User: The target is a cupin type-2 domain-containing protein.

Target sequence: MVKKASGDGYIQAMDGIGRKTLVYGMNTMMTEFRLKKGKTLPAHKHPQEQTGYLVSGHIILTIDGEPYDMKPGDSWSIPGNVEHGAAILEDSVAVEVFSPAREDYKPQA

Starting binder: ESEEERRRRRARRRAARFRRIVERRAREQGKEEDDEFYERVDDLLDDMERAGTAAEFRQATERLFELLARLLQ

The predicted pose of the binder on its target:
């Protein structure tokens, strides 16, 4: 599966938090997040492990309560079922990979 | 070292890390002299250090994030 860059396919996951499913296979899913300055992602968890990369912006990422000051080029790995959240300090773009693929994020057929 | 002492030391380390990040951000925005903002930050960091449960710690973190979000708007 190959997807070209576009402005289409963004879903508002919550106020100021956009999500787009980029590509996926049997075992991984790559998603892009658009994060508005001044918003927060409440602490949450899910069974999927995720890895991420900050393309632009600035966030405080919490993993199991520990804060990490993330800037462009920084990356993270969060094990499944570990709580994580974020404060969005600047408009940000992040790319995240989930394993296994999140079925709830797949586009409807 | 007792379990309670380890928990308190971890809480102090986490609060110190939050403070460094907040202070750096406030300096970048030219707000390092905002006494009212820092007083509110100090209160929330104190809540983090005194949290007796994971839920209390999470609540203090969320309040700090809300404060930061309002500052940035």
């Amino acid at each position: 599966m190959v997807k070209k860059a576009s402005g289409d396919g963004y879903i508002q996951a919550m106020d100021g938090i956009g999500r787009k499913t980029l590509v996926y296979g049997m075992n991984t899913m790559m998603t892009e997040f658009r994060l508005k300055k001044g918003k927060t992602l409440p602490a949450h968890k899910h069974p999927q492990e995720q890895t991420g990369y900050l393309v632009s912006g600035h966030i405080i990422l919490t993993i199991d309560g520990e804060p990490y000051d993330m800037k462009p080029g920084d990356s993270w790995s969060i094990p499944g079922n570990v709580e994580h959240g974020a404060a969005i300090l600047e408009d940000s773009v992040a790319v995240e990979v989930f394993s296994p693929a999140r079925e709830d994020y797949k586009p409807q057929a | 070292e007792s379990e309670e002492e380890r928990r308190r030391r971890r809480a102090r380390r986490r609060a110190a890390r939050f403070r460094r990040i907040v202070e750096r951000r406030a300096r970048e925005q030219g707000k390092e002299e905002d006494d009212e903002f820092y007083e509110r930050v100090d209160d929330l960091l104190d809540d983090m250090e005194r949290a007796g449960t994971a839920a209390e710690f999470r609540q203090a973190t969320e309040r700090l994030f809300e404060l930061l979000a309002r500052l940035l708007q």

All structures and binding effects here are computed predictions that no experiment has tested.

The first candidate is R24K. Binder Arg24 forms a salt bridge with target Asp69. Does the mutation improve binding, or is it a liability?

Model: Neither; it's predicted to be about neutral. Lys24 loses the bridge and sits near the target's like-charged Lys71, so that bridge seems dispensable. Arg24 stays.

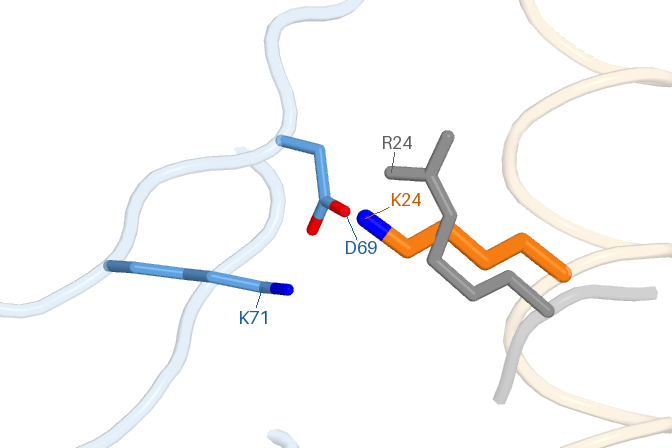
R24K beside target Asp69 and Lys71, with the old side chain gray, the new one orange and target residues blue. Only one of the repeated predictions is pictured each time, with dashes for its possible hydrogen bonds; some don't hold up in repeat predictions, and the text doesn't count them.

User: Binder Arg25 packs against target Leu89, hydrogen-bonds to its backbone and pairs with Glu90. Does R25V give the target a stronger partner?

Model: Yes, a far stronger one in the predictions. Val25 keeps only the Leu89 packing. A compact hydrophobic group probably suits that leucine better than a long, flexible, charged one. This becomes the best design so far.

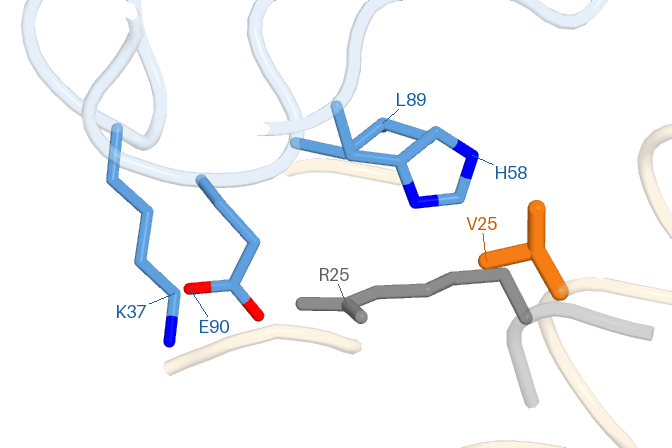
R25V with target Lys37, His58, Leu89 and Glu90.

User: Binder Phe65 lies against target Thr40, Ile60, Thr62, Ala86 and Ala87. Is F65Y worse at binding than the best design so far?

Model: Yes, it is predicted to be worse. Tyr65 hydrogen-bonds to Thr62 but stops packing on it and Thr40, and binder Phe18 also loses Thr62. The hydroxyl may fit poorly in this largely nonpolar patch. Phe65 stays.

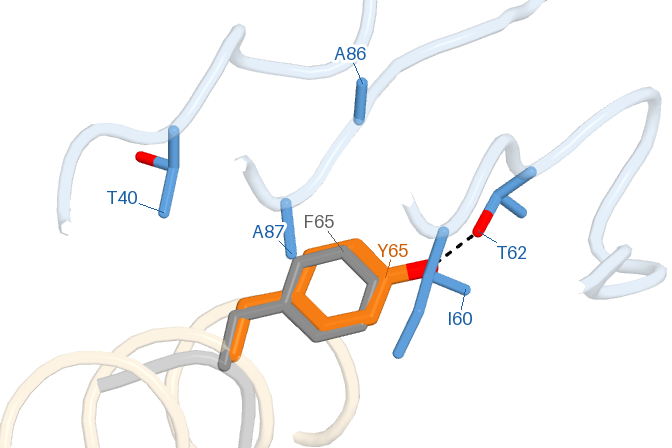
F65Y with target Thr40, Ile60, Thr62, Ala86 and Ala87.

User: Binder Leu72 rests on target Lys37 and Leu89. Tell me whether L72E affects binding.

Model: It seems to: predicted binding improves. Glu72 makes no lasting contact with the target, so the contacts don't explain the gain. The mutation is carried forward alongside Val25.

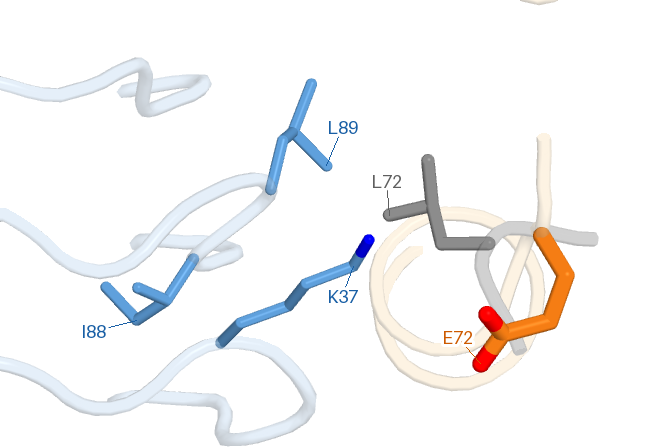
L72E with target Lys37, Ile88 and Leu89.

User: In this background, binder Phe65 touches target Ile60, Thr62, Ala86 and Ala87. Determine whether F65Y retains, exceeds or falls short of the binding of the best design so far.

Model: It falls short in the model. Tyr65 keeps all that packing and adds a hydrogen bond to Thr62, but binder Phe18 again loses Thr62. The new bond apparently doesn't repay the cost of accommodating a hydroxyl, and Phe65 remains.

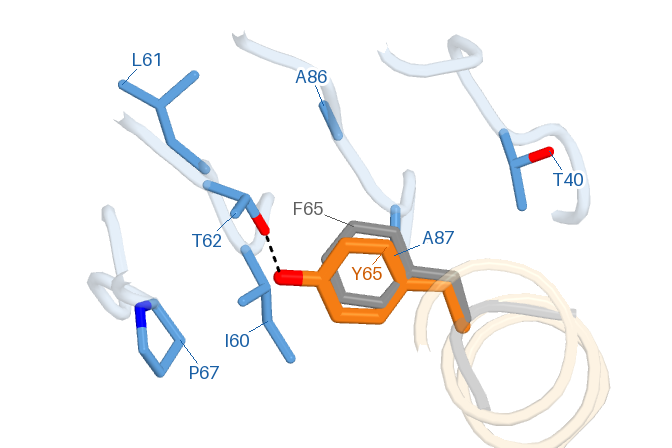
F65Y among target Ile60, Thr62, Ala86 and Ala87.

User: Binder Arg50, on the second helix, has no persistent target contact. What verdict would you give R50E?

Model: Neutral; predicted binding is essentially flat. Glu50 doesn't engage the target either, which likely explains why reversing the charge matters so little. It isn't kept.

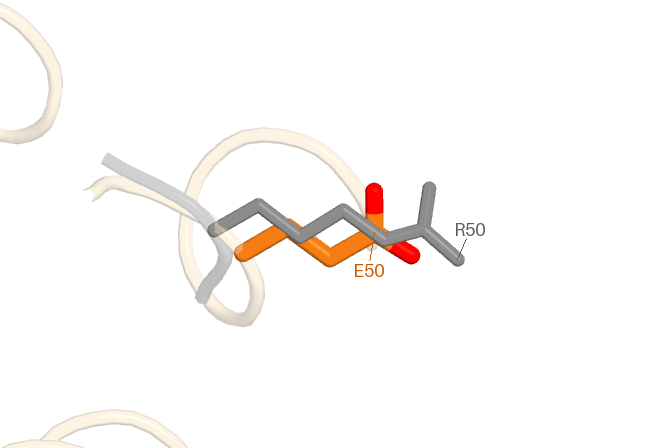
R50E, with no target residue near enough to draw.

User: Binder Leu71 only grazes target Lys37. Does L71I improve binding, or is it a liability?

Model: Neither; the prediction hardly moves. Ile71 has no stable contact, and there was probably little to lose. Leu71 stays.

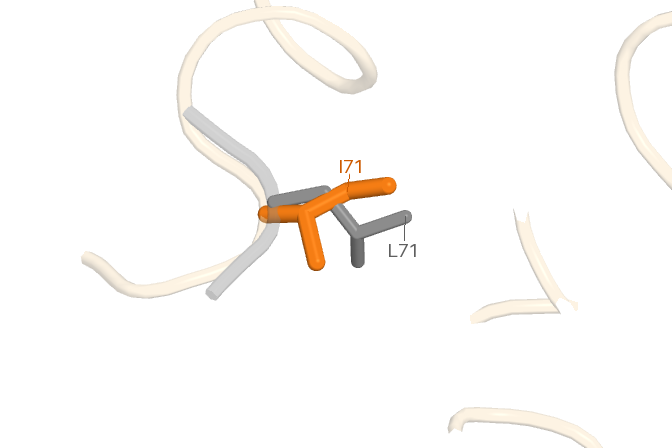
L71I, with no target residue close enough to show.

User: Binder Arg58 forms a salt bridge with target Glu83, and binder Glu62 brushes target Pro42. Does R58Q+E62R make a stronger partner than the best design so far?

Model: No, a weaker one by prediction. Gln58 packs on Ala43 and hydrogen-bonds to Glu83, while Arg62 finds no steady partner. Binder Arg10 also loses its bonds to target Asp64 and Glu66. The lost charge pairs may be responsible, but the two mutations can't be judged separately. Both are dropped.

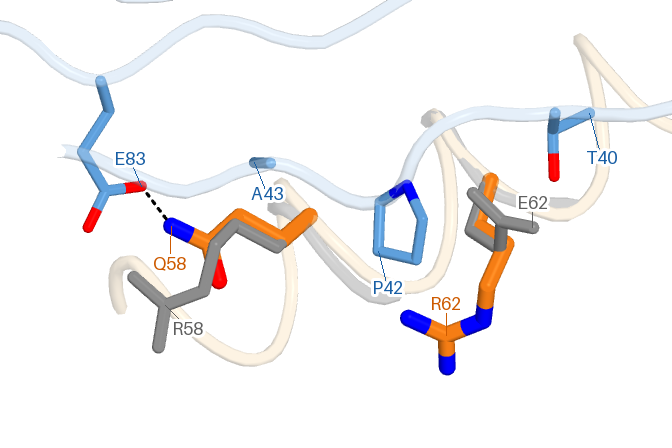
R58Q+E62R with target Thr40, Pro42, Ala43 and Glu83.

User: Is E62D, which shortens that same binder glutamate beside target Pro42, worse at binding?

Model: Yes, it is computed to be worse. Asp62 just skims target Pro42 and Ala43, while binder Arg10 loses its hydrogen bond to the Asp64 backbone and its bridge to Glu66. Glu62 may help position the binder indirectly, and it stays.

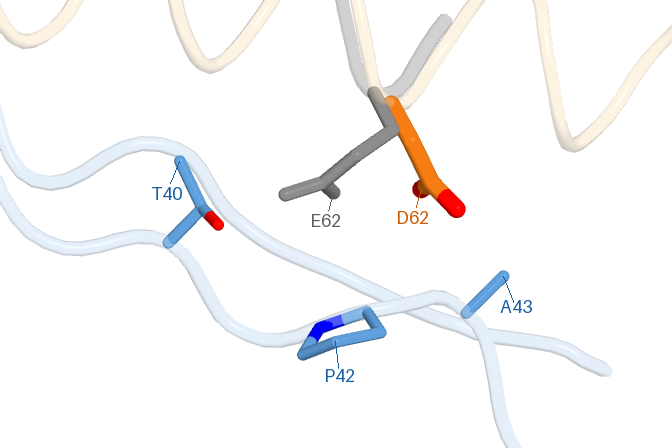
E62D with target Thr40, Pro42 and Ala43.

User: Binder Arg17 pairs with target Glu66, packs on Pro67 and hydrogen-bonds to the proline's backbone. Tell me whether R17K affects binding.

Model: It doesn't appear to in the predictions. Lys17 keeps both Pro67 interactions and adds packing on Tyr68, though neither it nor binder Arg10 now bridges to Glu66. The Pro67 contacts may matter more than those bridges. Arg17 remains.

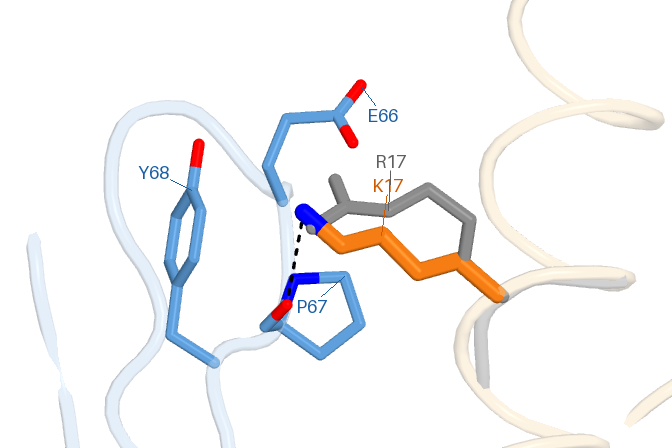
R17K with target Glu66, Pro67 and Tyr68.

User: Binder Ile21 nestles against target Ile60, Pro67, Tyr68 and Asp69, while binder Glu62 grazes Pro42. Determine whether I21M+E62L retains, exceeds or falls short of the binding of the best design so far.

Model: It falls far short in the model. Met21 holds only Ile60, Leu62 lightly touches target Thr40 and Pro42, and binder Arg10 loses Asp64 and Glu66. Branched isoleucine plausibly fits these strands better than flexible methionine, but either mutation could contribute. Neither is kept.

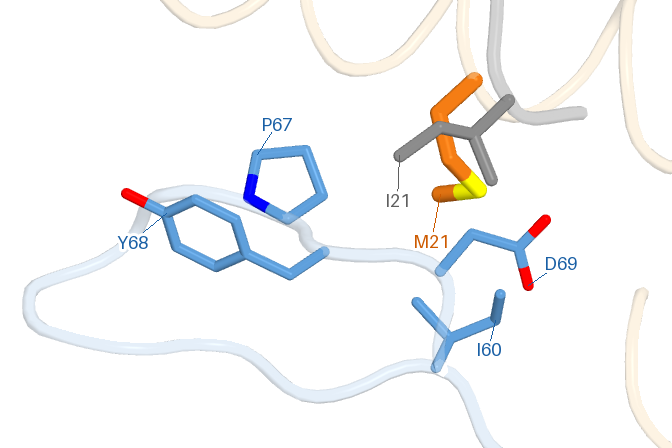
I21M with target Ile60, Pro67, Tyr68 and Asp69.

User: Binder Glu28 pairs with target Lys71 but sits near the like-charged Asp69, and binder Arg70 skims target Gly38. What verdict would you give E28K+R70N?

Model: Neutral; expected binding is about level. Lys28 only brushes target His58, and Asn70 still skims Gly38. Losing an attraction and a repulsion together may even out. The best design so far is unchanged.

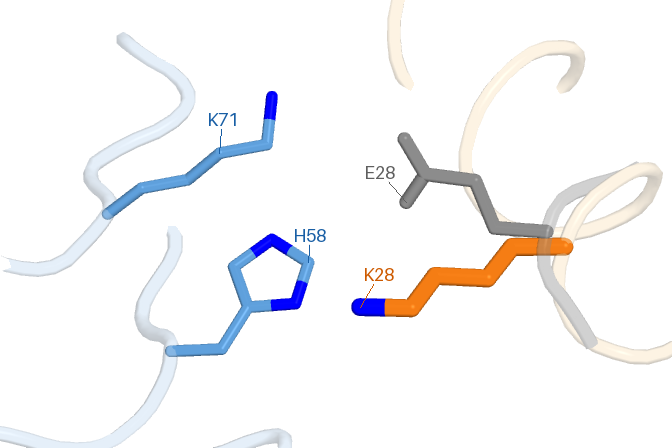
E28K with target His58 and Lys71.

User: Binder Arg14 lies across target Gly65 and Glu66. Does R14E improve binding, or is it a liability?

Model: It's a large predicted liability. Glu14 keeps the packing but puts a negative charge beside Glu66. Binder Arg10 loses its Glu66 bridge, and binder Phe57 loses Gly65. Repulsion from this acidic stretch is the likely cause, so Arg14 stays.

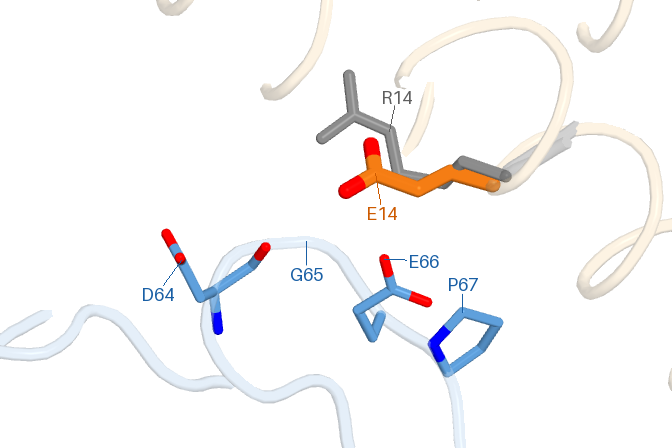
R14E with target Asp64, Gly65, Glu66 and Pro67.

User: Binder Phe18 packs against target Thr62 and Pro67. Does F18W give the target a stronger partner?

Model: No, the model gives a weaker one. Trp18 adds packing on target Ile60 and a hydrogen bond to the Gly65 backbone, but binder Phe65 trades Ile60 for Gly85. The larger ring may crowd its neighbor, and it isn't adopted.

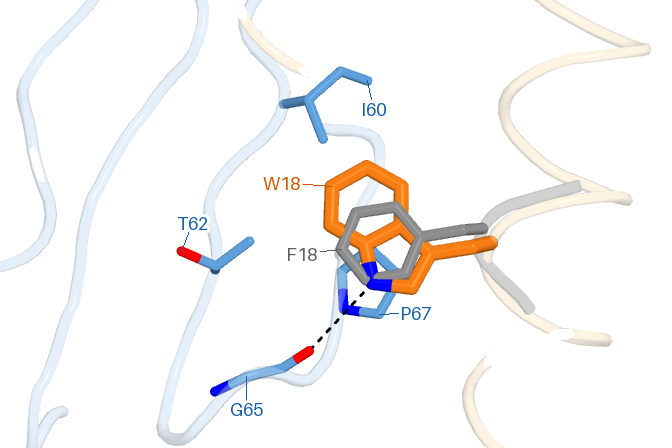
F18W with target Ile60, Thr62, Gly65 and Pro67.

User: Binder Ala69 touches target Gly38, and binder Glu72 has no lasting contact. Is A69I+E72A worse at binding than the best design so far?

Model: No, it is predicted to be better. Ile69 covers target Gly38 and Ala87, while Ala72 packs on Leu89 and hydrogen-bonds to Lys37 through its own backbone. Binder Leu68 now meets target Ile60 as Phe65 shifts from it to Gly85. Snugger nonpolar packing is a plausible reason, though the credit belongs to the pair. Both are carried forward.

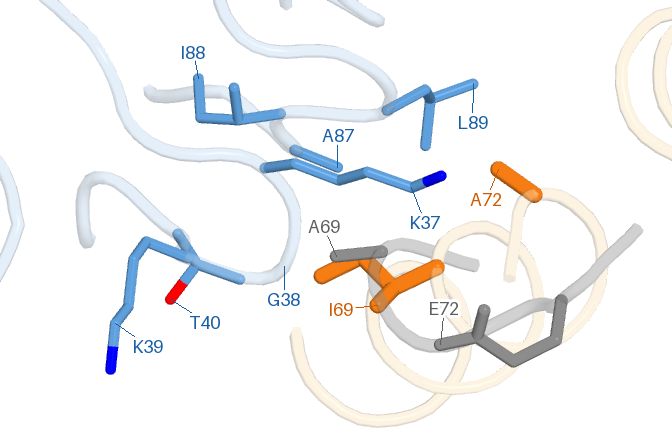
A69I+E72A with target Lys37, Gly38, Ala87 and Leu89.

User: Binder Ala26 makes no stable target contact, and binder Leu68 rests on target Ile60. Tell me whether A26I+L68F affects binding.

Model: It seems to: predicted binding weakens. Ile26 still has no steady partner, and Phe68 keeps Ile60. Binder Ile69 gains target Thr40 and Ile88, but binder Ile21 loses Ile60. The ring may displace Ile21, although an effect of Ile26 can't be excluded. Both are dropped.

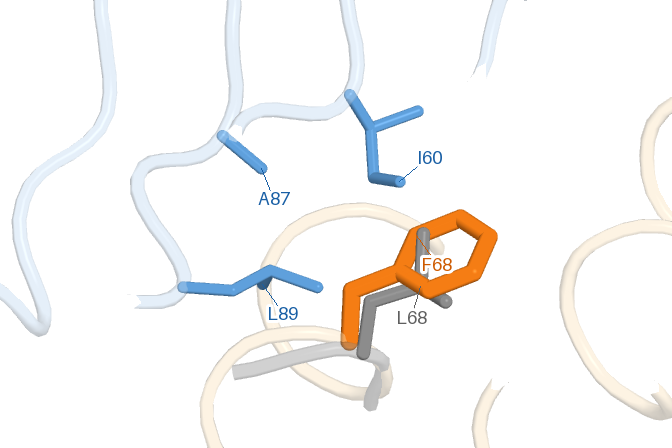
L68F with target Ile60, Ala87 and Leu89.

User: Which design is best overall, and what does this target want?

Model: The best carries R25V+A69I+L72A relative to the start, with position 72 passing through glutamate. Its modeled interface is confident, and its predicted binding is far better than the starting binder's.

Final sequence: ESEEERRRRRARRRAARFRRIVERVAREQGKEEDDEFYERVDDLLDDMERAGTAAEFRQATERLFELLIRLAQ

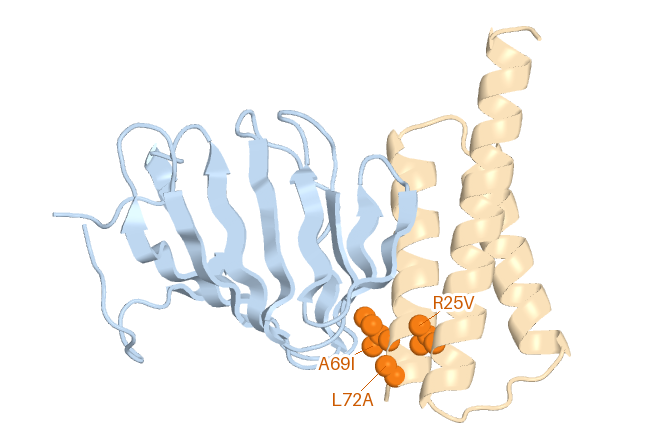
The final complex, with the target pale blue, the binder pale orange and the mutated side chains as orange spheres.

The predictions favor a nonpolar center built from the binder's first and third helices. Phe18, Ile21, Phe65 and Leu68 cover the target strands around Ile60, Thr62, Pro67 and Ala87. Compact Val25 suits target Leu89, and the combination of Ile69 with small Ala72 extends the packing along Gly38, Ala87 and Leu89.

At the edges, the models favor positive binder residues at 10, 14 and 17 facing target Asp64 and Glu66, with lysine tolerated at 17. They also support keeping binder Arg58 opposite target Glu83, though it is never tested alone, and binder Glu62, since every candidate replacing it fares worse.

They disfavor an acid at binder position 14, a return to arginine at 25, tyrosine at 65, tryptophan at 18 and possibly phenylalanine at 68. At the center, a close fit appears to count for more than extra bulk or an added hydrogen bond.